A glycine, the one residue with no side chain, lies on a strand at this binding site, its backbone open to a hydrogen-bonding partner. It belongs to our target, a YbjN domain-containing protein from Alphaproteobacteria, and facing it is an 86-residue helical minibinder. Nothing here has been tested at the bench: every structure and every effect on binding is a model's prediction.

Here is the target: MGPITMRAALTLAATALLWASPAHAELVNAANPATIKAIVESQGWPATIVAKEGDDPYIESSRNGLKFLVLFMNCEEGQKCKTLQYYMGFSDAKDMPLERFNQWNREKRFARAYKDDAGDPVLEMDVDLDFAGIPRENVGETFNTWASLMDSFRDHVFEE

And here is the starting binder: DELEEALEELEEAVKAGDAKRARAATKKIRKIIDEKNDEELAEYAYDFIKELEEDEAYTDEQKKIVKKAKSMIFGYPADDLKKIIR

A model of the two together, with the target as the first chain:
Amino acid sequence: MGPITMRAALTLAATALLWASPAHAELVNAANPATIKAIVESQGWPATIVAKEGDDPYIESSRNGLKFLVLFMNCEEGQKCKTLQYYMGFSDAKDMPLERFNQWNREKRFARAYKDDAGDPVLEMDVDLDFAGIPRENVGETFNTWASLMDSFRDHVFEE
Amino acid sequence: DELEEALEELEEAVKAGDAKRARAATKKIRKIIDEKNDEELAEYAYDFIKELEEDEAYTDEQKKIVKKAKSMIFGYPADDLKKIIR
């Protein structure tokens, strides 16, 4: 029962309080493109921020060769963006009938497919990151979902 | 390597103007990329096909074949993606 034991107990209690930081997951919103870039890279995918003066930023990425964009939206002069949209499409696939898009949309979740004004098949997935955003792991999971949807849409568009 | 062989098959099909042969090679390339799950390998394939697309000696028909193959493997080329930026 030496004085060292009591001092060590107080030190451990202080250390425990410092290690008792909130157990909440890190929240991620769309305000910092570098944070989103790091999450894309954590999937094992390349990511390049494109941020031109006067424009909303976006990220160029690809997964297993399929190229896609992460668009930052609901911005204030290219800053403080609130939402993301994942975007991909295929040129030279203009013969896909509208019913095939409707079929895909009835069968799949989280994203929408449509024929754009040029007649090209397009896939979009919106992610609301307003206010404080959502846990980092949830943002990462939206990219896993997006990858699966891109694979599914490619197969659907080029089905034989 | 099997990817290089498939890329060379595509190049030969493009030179011959053979769209059906090019489509078959394109499907092989896409399957190999999916199976390897290796972004550097996919990037190598992209650079190879982009070089084919940029060859000014090809006819318009040959260029269409290359452009179709590129779209099937990688989706939108960078120029088309610029149309959707808001």

That glycine is the target's G89, and it pairs backbone to backbone with the binder's Y76. Around this contact, the binder's fifth helix covers the target's sheet near L69 and Y87, its third reaches the target's N64 loop, and its second meets the target's R154 and E160. Edits are always in the binder, and each variant is compared with the parent sequence, meaning the best design so far.

We begin with R30Q, K68M and G75F, which come out far behind in the prediction. The model cannot place this variant reliably, so we have only the old contacts to go on. The binder's K68 hydrogen-bonds to the backbone of target D92, which methionine's side chain cannot do, and its G75 skims target G89 and F90, where a ring may not fit. We leave these edits behind.

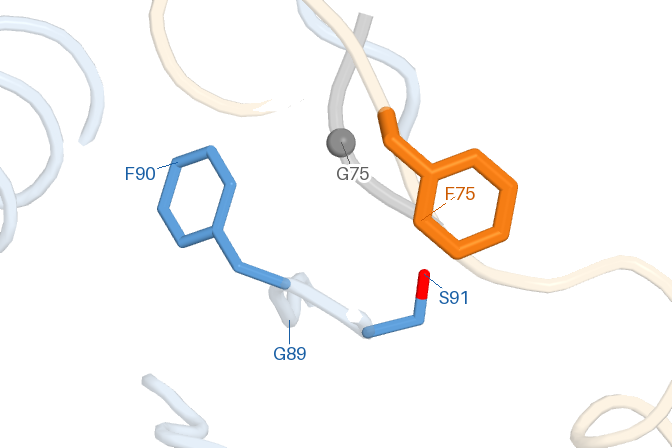
G75F near target G89, F90 and S91, with the old side chain gray, the new one orange and target residues blue. Throughout, dashed lines are the polar contacts of just the one model drawn; only those that persist from model to model count as bonds in the text.

With R30I, I33L and L81F, predicted affinity is much higher. Isoleucine 30 still rests against target R154, but without setting one positive charge beside another, a plausible source of the gain. L33 only grazes target N64, and F81 keeps target L69 while losing Y87. Elsewhere, the binder's M72 and I73 gain backbone hydrogen bonds to target R154, and its E39 gains a bond to target S62, while its N37 loses one to target N64. We cannot divide the credit, and all three edits enter the parent sequence.

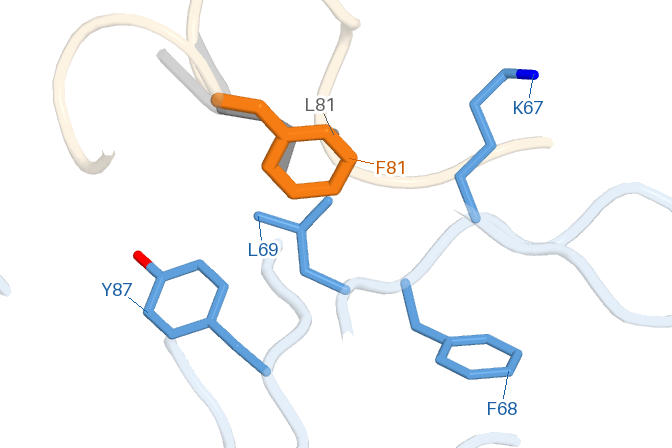
L81F beside target K67, F68, L69 and Y87.

Next come I30W, N37H and G75H, and the variant is far less likely to bind, by the model. No dependable pose emerges. Each edit adds bulk, and binder position 75, close to target L66, G89 and F90, again receives a ring. Crowding is a reasonable guess, and the parent sequence stands.

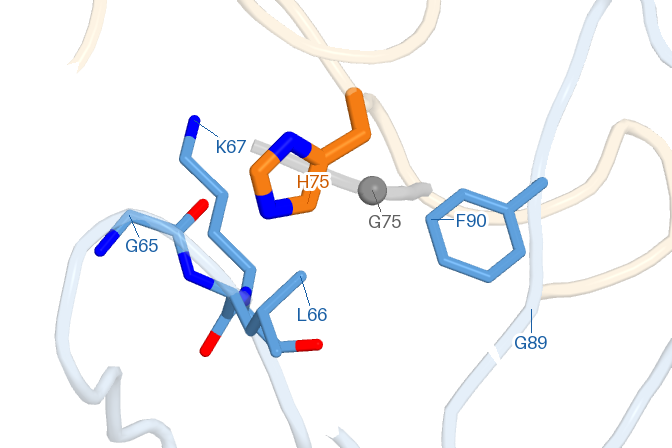
G75H among target G65, L66, K67, G89 and F90.

The combination D60E, K67R and Y76M is predicted to be helpful. The binder's K67 hardly reaches target D92, whereas arginine, with its broad charged tip, forms a salt bridge there. M76 keeps the backbone bond to target G89 and trades contact with target F90 and S91 for D120. Binder position 60 stays clear of the target. The new bridge is an appealing explanation, though it is not isolated, and we carry all three forward.

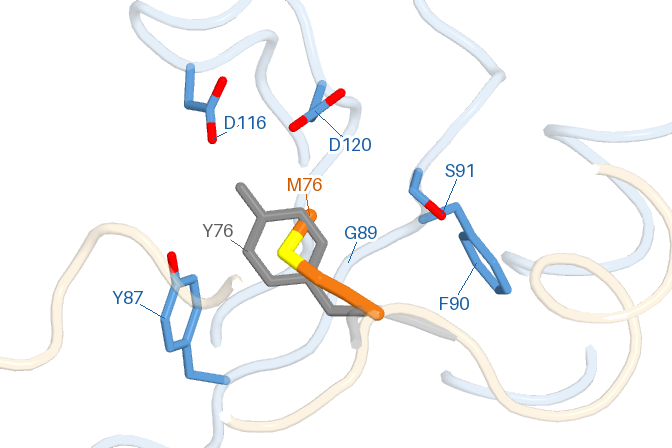
Y76M with target Y87, G89, F90, S91, D116 and D120.

Now take E39Y, R67K and I73R, which rank far lower. The complex is too uncertain to read, but we can see what is at stake. The binder's E39 hydrogen-bonds to target S62 and the backbone of N64, a fit that tyrosine is unlikely to copy. Lysine at 67 may give up the bridge to target D92, and arginine at 73 puts positive charge near target R154. None is kept.

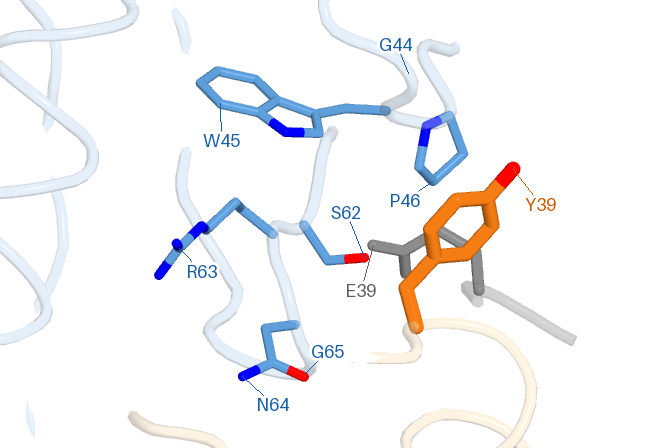
E39Y near target P46, S62, R63, N64 and G65.

K50E, A57E and M76F together leave predicted affinity about where it was. Neither new glutamate settles against the target. Phenylalanine 76 spreads much further than methionine, across target Y87 through S91 and over to D120 and V122. But the fifth helix exchanges contacts: the binder's K82 loses a backbone bond to target Y87, and its D80 comes near target D120, acid beside acid. Gains and losses may cancel, and the parent sequence is unchanged.

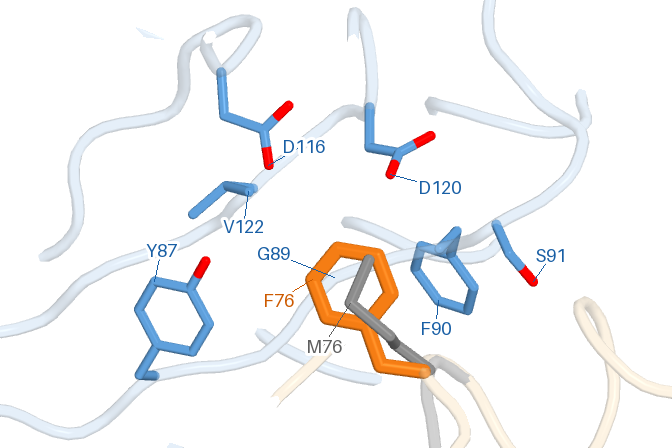
M76F with target Y87, G89, F90, S91, D120 and V122.

Combine K50E and M76F with I85L, and the set is predicted to be harmless, with no real gain. The ring at 76 makes the same broad contact, with the same trade along the fifth helix. L85 reaches target Y58 and L69, which the isoleucine does not steadily do in this parent sequence. Touching more of the target is evidently not enough, and we pass on these edits.

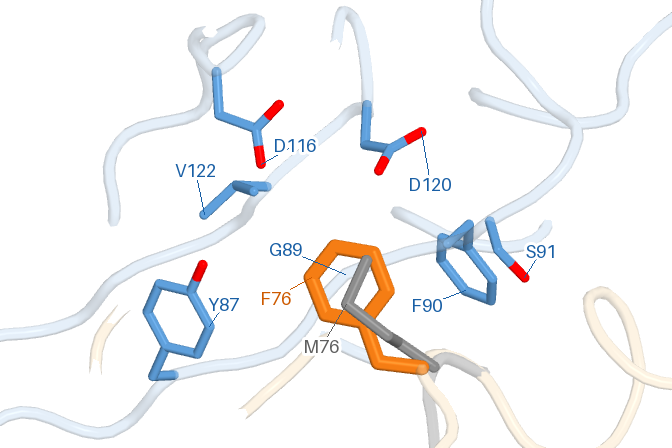
M76F, here accompanied by I85L, near target Y87, G89, F90 and D120.

For R23Q, L33H and P77L, the prediction puts the variant far behind. It has no trustworthy pose. Glutamine cannot reproduce the salt bridge from the binder's R23 to target E160. The binder's L33 and P77 make only glancing contact, so any harm there might come through the binder's own fold, but the contacts do not settle it. We keep the parent sequence.

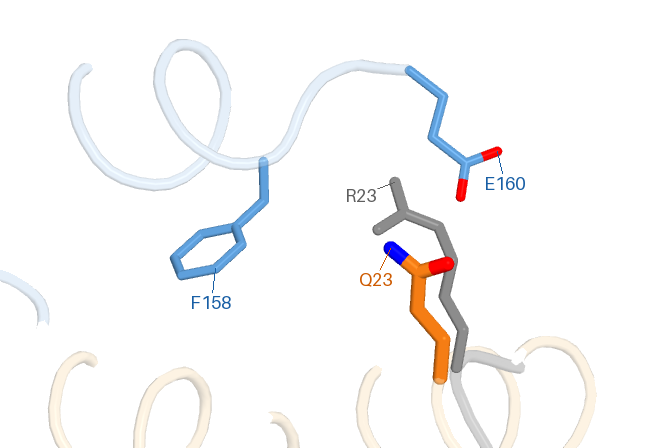
R23Q near target F158 and E160, with the variant laid onto the earlier design's pose.

Put K50E and M76F together with I84A, and the variant ranks higher. F76 again lies broadly over the target's G89 strand. The binder's I84 leans on target Y58 and L69; the smaller alanine meets target Y87 instead, and the binder's I85 takes up Y58 and L69. Since K50E and M76F bring no gain with either earlier companion, the comparison points to I84A, perhaps because it lets the helix settle alongside the ring. This becomes the parent sequence.

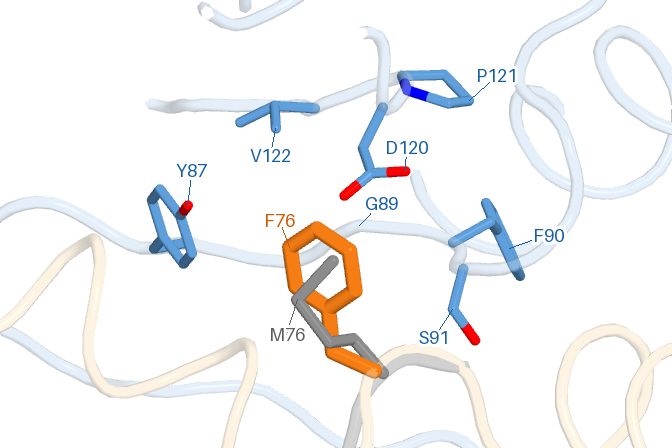
M76F, here accompanied by I84A, near target Y87, G89, F90, D120 and V122.

R23A, E39L and F76L are predicted to be harmful. Alanine 23 loses both the bridge to target E160 and a hydrogen bond to the backbone of target F158. Leucine 39 still touches target P46 but cannot bond to S62 or N64. Leucine 76 holds the backbone pairing yet lets go of target M88, D120 and V122. Any of these losses could matter, and the edits are dropped.

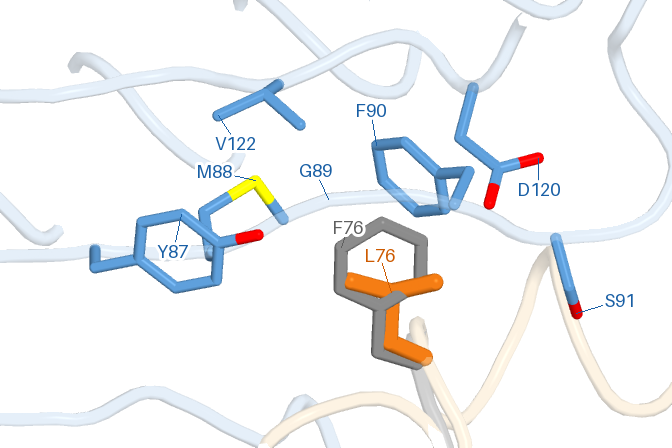
F76L with target Y87, M88, G89, F90, D120 and V122.

With D34E, G75V and F81L, binding is much less likely, by the model, which finds no convincing placement. Glutamate 34 preserves a negative charge near target D151, and leucine 81 removes a ring lying across target K67, F68, L69 and Y87. Notice, too, that every replacement of the binder's G75 accompanies a collapse. It may need glycine's small size or backbone freedom, although it never changes alone. The parent sequence stays.

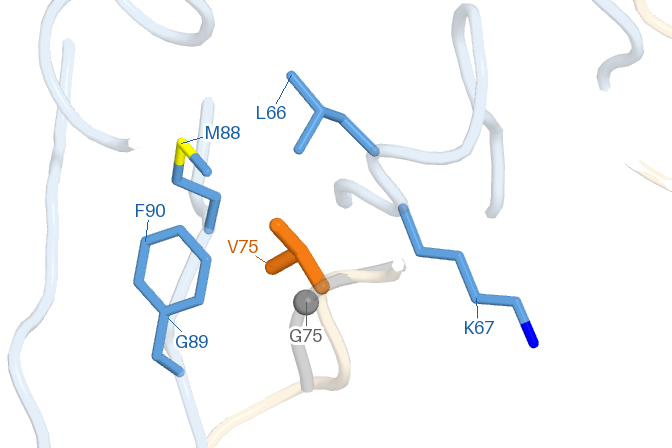
G75V among target L66, K67, M88, G89 and F90.

R23K, N37G and I85L come out about level in the prediction. Lysine 23 keeps both the bridge to target E160 and the bond to the backbone of target F158, suggesting that either positive residue can serve. Binder position 37 still only brushes target N64, and L85 keeps target Y58 while losing L69. Nothing is adopted.

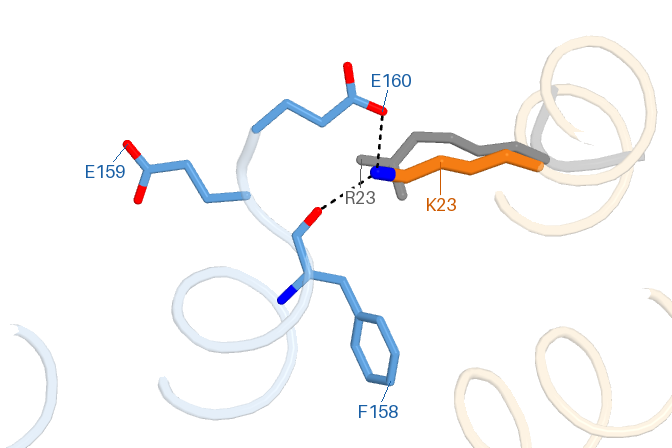
R23K beside target F158, E159 and E160.

Turning to E39Q, A42V and I85T, we find predicted affinity essentially unchanged. Glutamine 39 loses the glutamate's hydrogen bonds, and threonine 85 leaves the target's sheet. Meanwhile valine 42 fills in against target N64 and G65, and the binder's K82 regains its backbone bond to target Y87. These may compensate, so the bonds from binder E39 look dispensable in this setting. We retain the parent sequence.

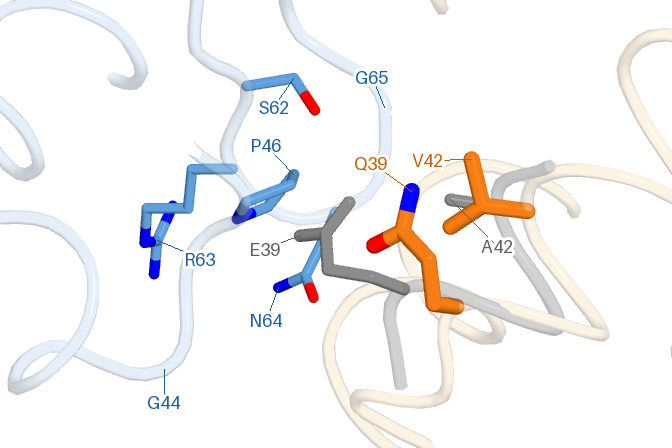
E39Q and A42V near target P46, S62, R63, N64 and G65.

The variant with R23K, I30A and K68A ranks lower. Lysine 23 still bridges to target E160, though without the bond to F158. Alanine 30 scarcely reaches target R154, and alanine 68 loses the hydrogen bond to target D92 and the contact with F158. The binder's R67 also loses its salt bridge. Because R23K is tolerated earlier, the two alanines are the likelier cause, and we discard the set.

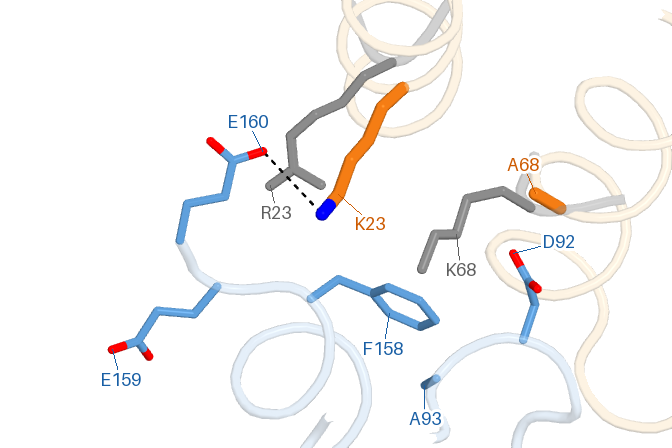
R23K and K68A near target D92, A93, F158 and E160.

R23K, P77G and D80E make no real difference to the prediction. Lysine 23 holds both of its polar contacts, and glycine 77 gives up only a faint touch on target S91. Glutamate 80 lies against target S91 and escapes the like charge of target D120, yet the variant shows no benefit. The parent sequence remains.

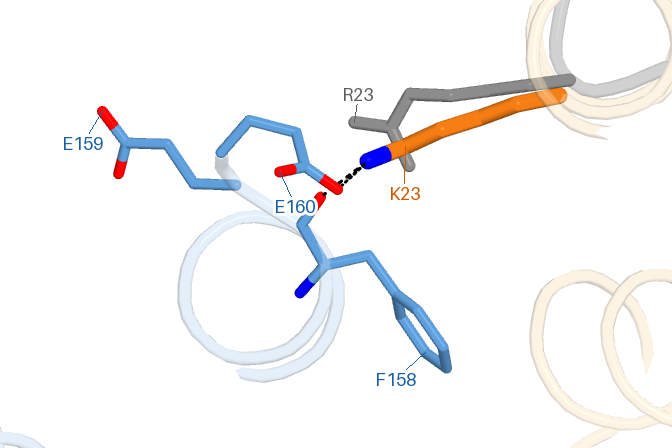
R23K, here accompanied by P77G and D80E, near target F158, E159 and E160.

The best design overall is therefore the variant that adds K50E, M76F and I84A. It ranks far above the start, with a confidently predicted interface, and differs from it by R30I, I33L, K50E, D60E, K67R, Y76F, L81F and I84A.

Here is its sequence: DELEEALEELEEAVKAGDAKRARAATKKIIKILDEKNDEELAEYAYDFIEELEEDEAYTEEQKKIVRKAKSMIFGFPADDFKKAIR

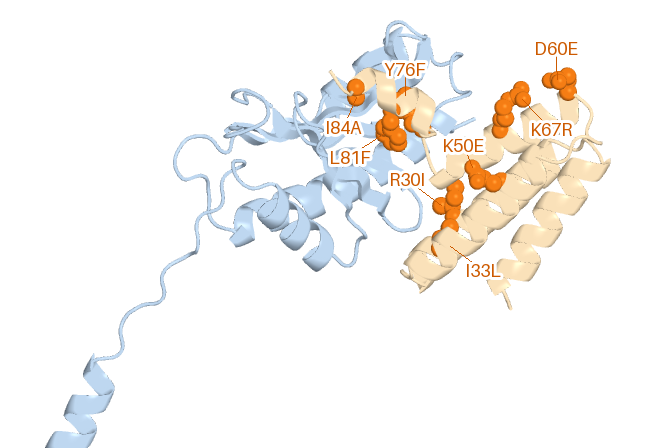
The final complex, with the target pale blue, the binder pale orange and side chains that differ from the start as orange spheres.

So what does this target want? The predictions favor a hydrophobic center: phenylalanine at binder position 76, its backbone paired with target G89, phenylalanine at 81 over target L69 and Y87, and, alongside these, a small residue at 84. Around that center they favor a medium-sized nonpolar side chain at binder position 30 against target R154, arginine or lysine at 23 for target E160, and arginine at 67 with lysine at 68 for target D92. Glutamate at binder position 39 suits the target's N64 loop, though glutamine passes when other contacts are gained.

As for what to avoid, the predictions lean against any side chain at binder position 75, bulky rings at 30 or 39, and removing the positive charge at 23 or 68. Each of those warnings rests on edits made in groups, so treat them as likely preferences of the modelled interface.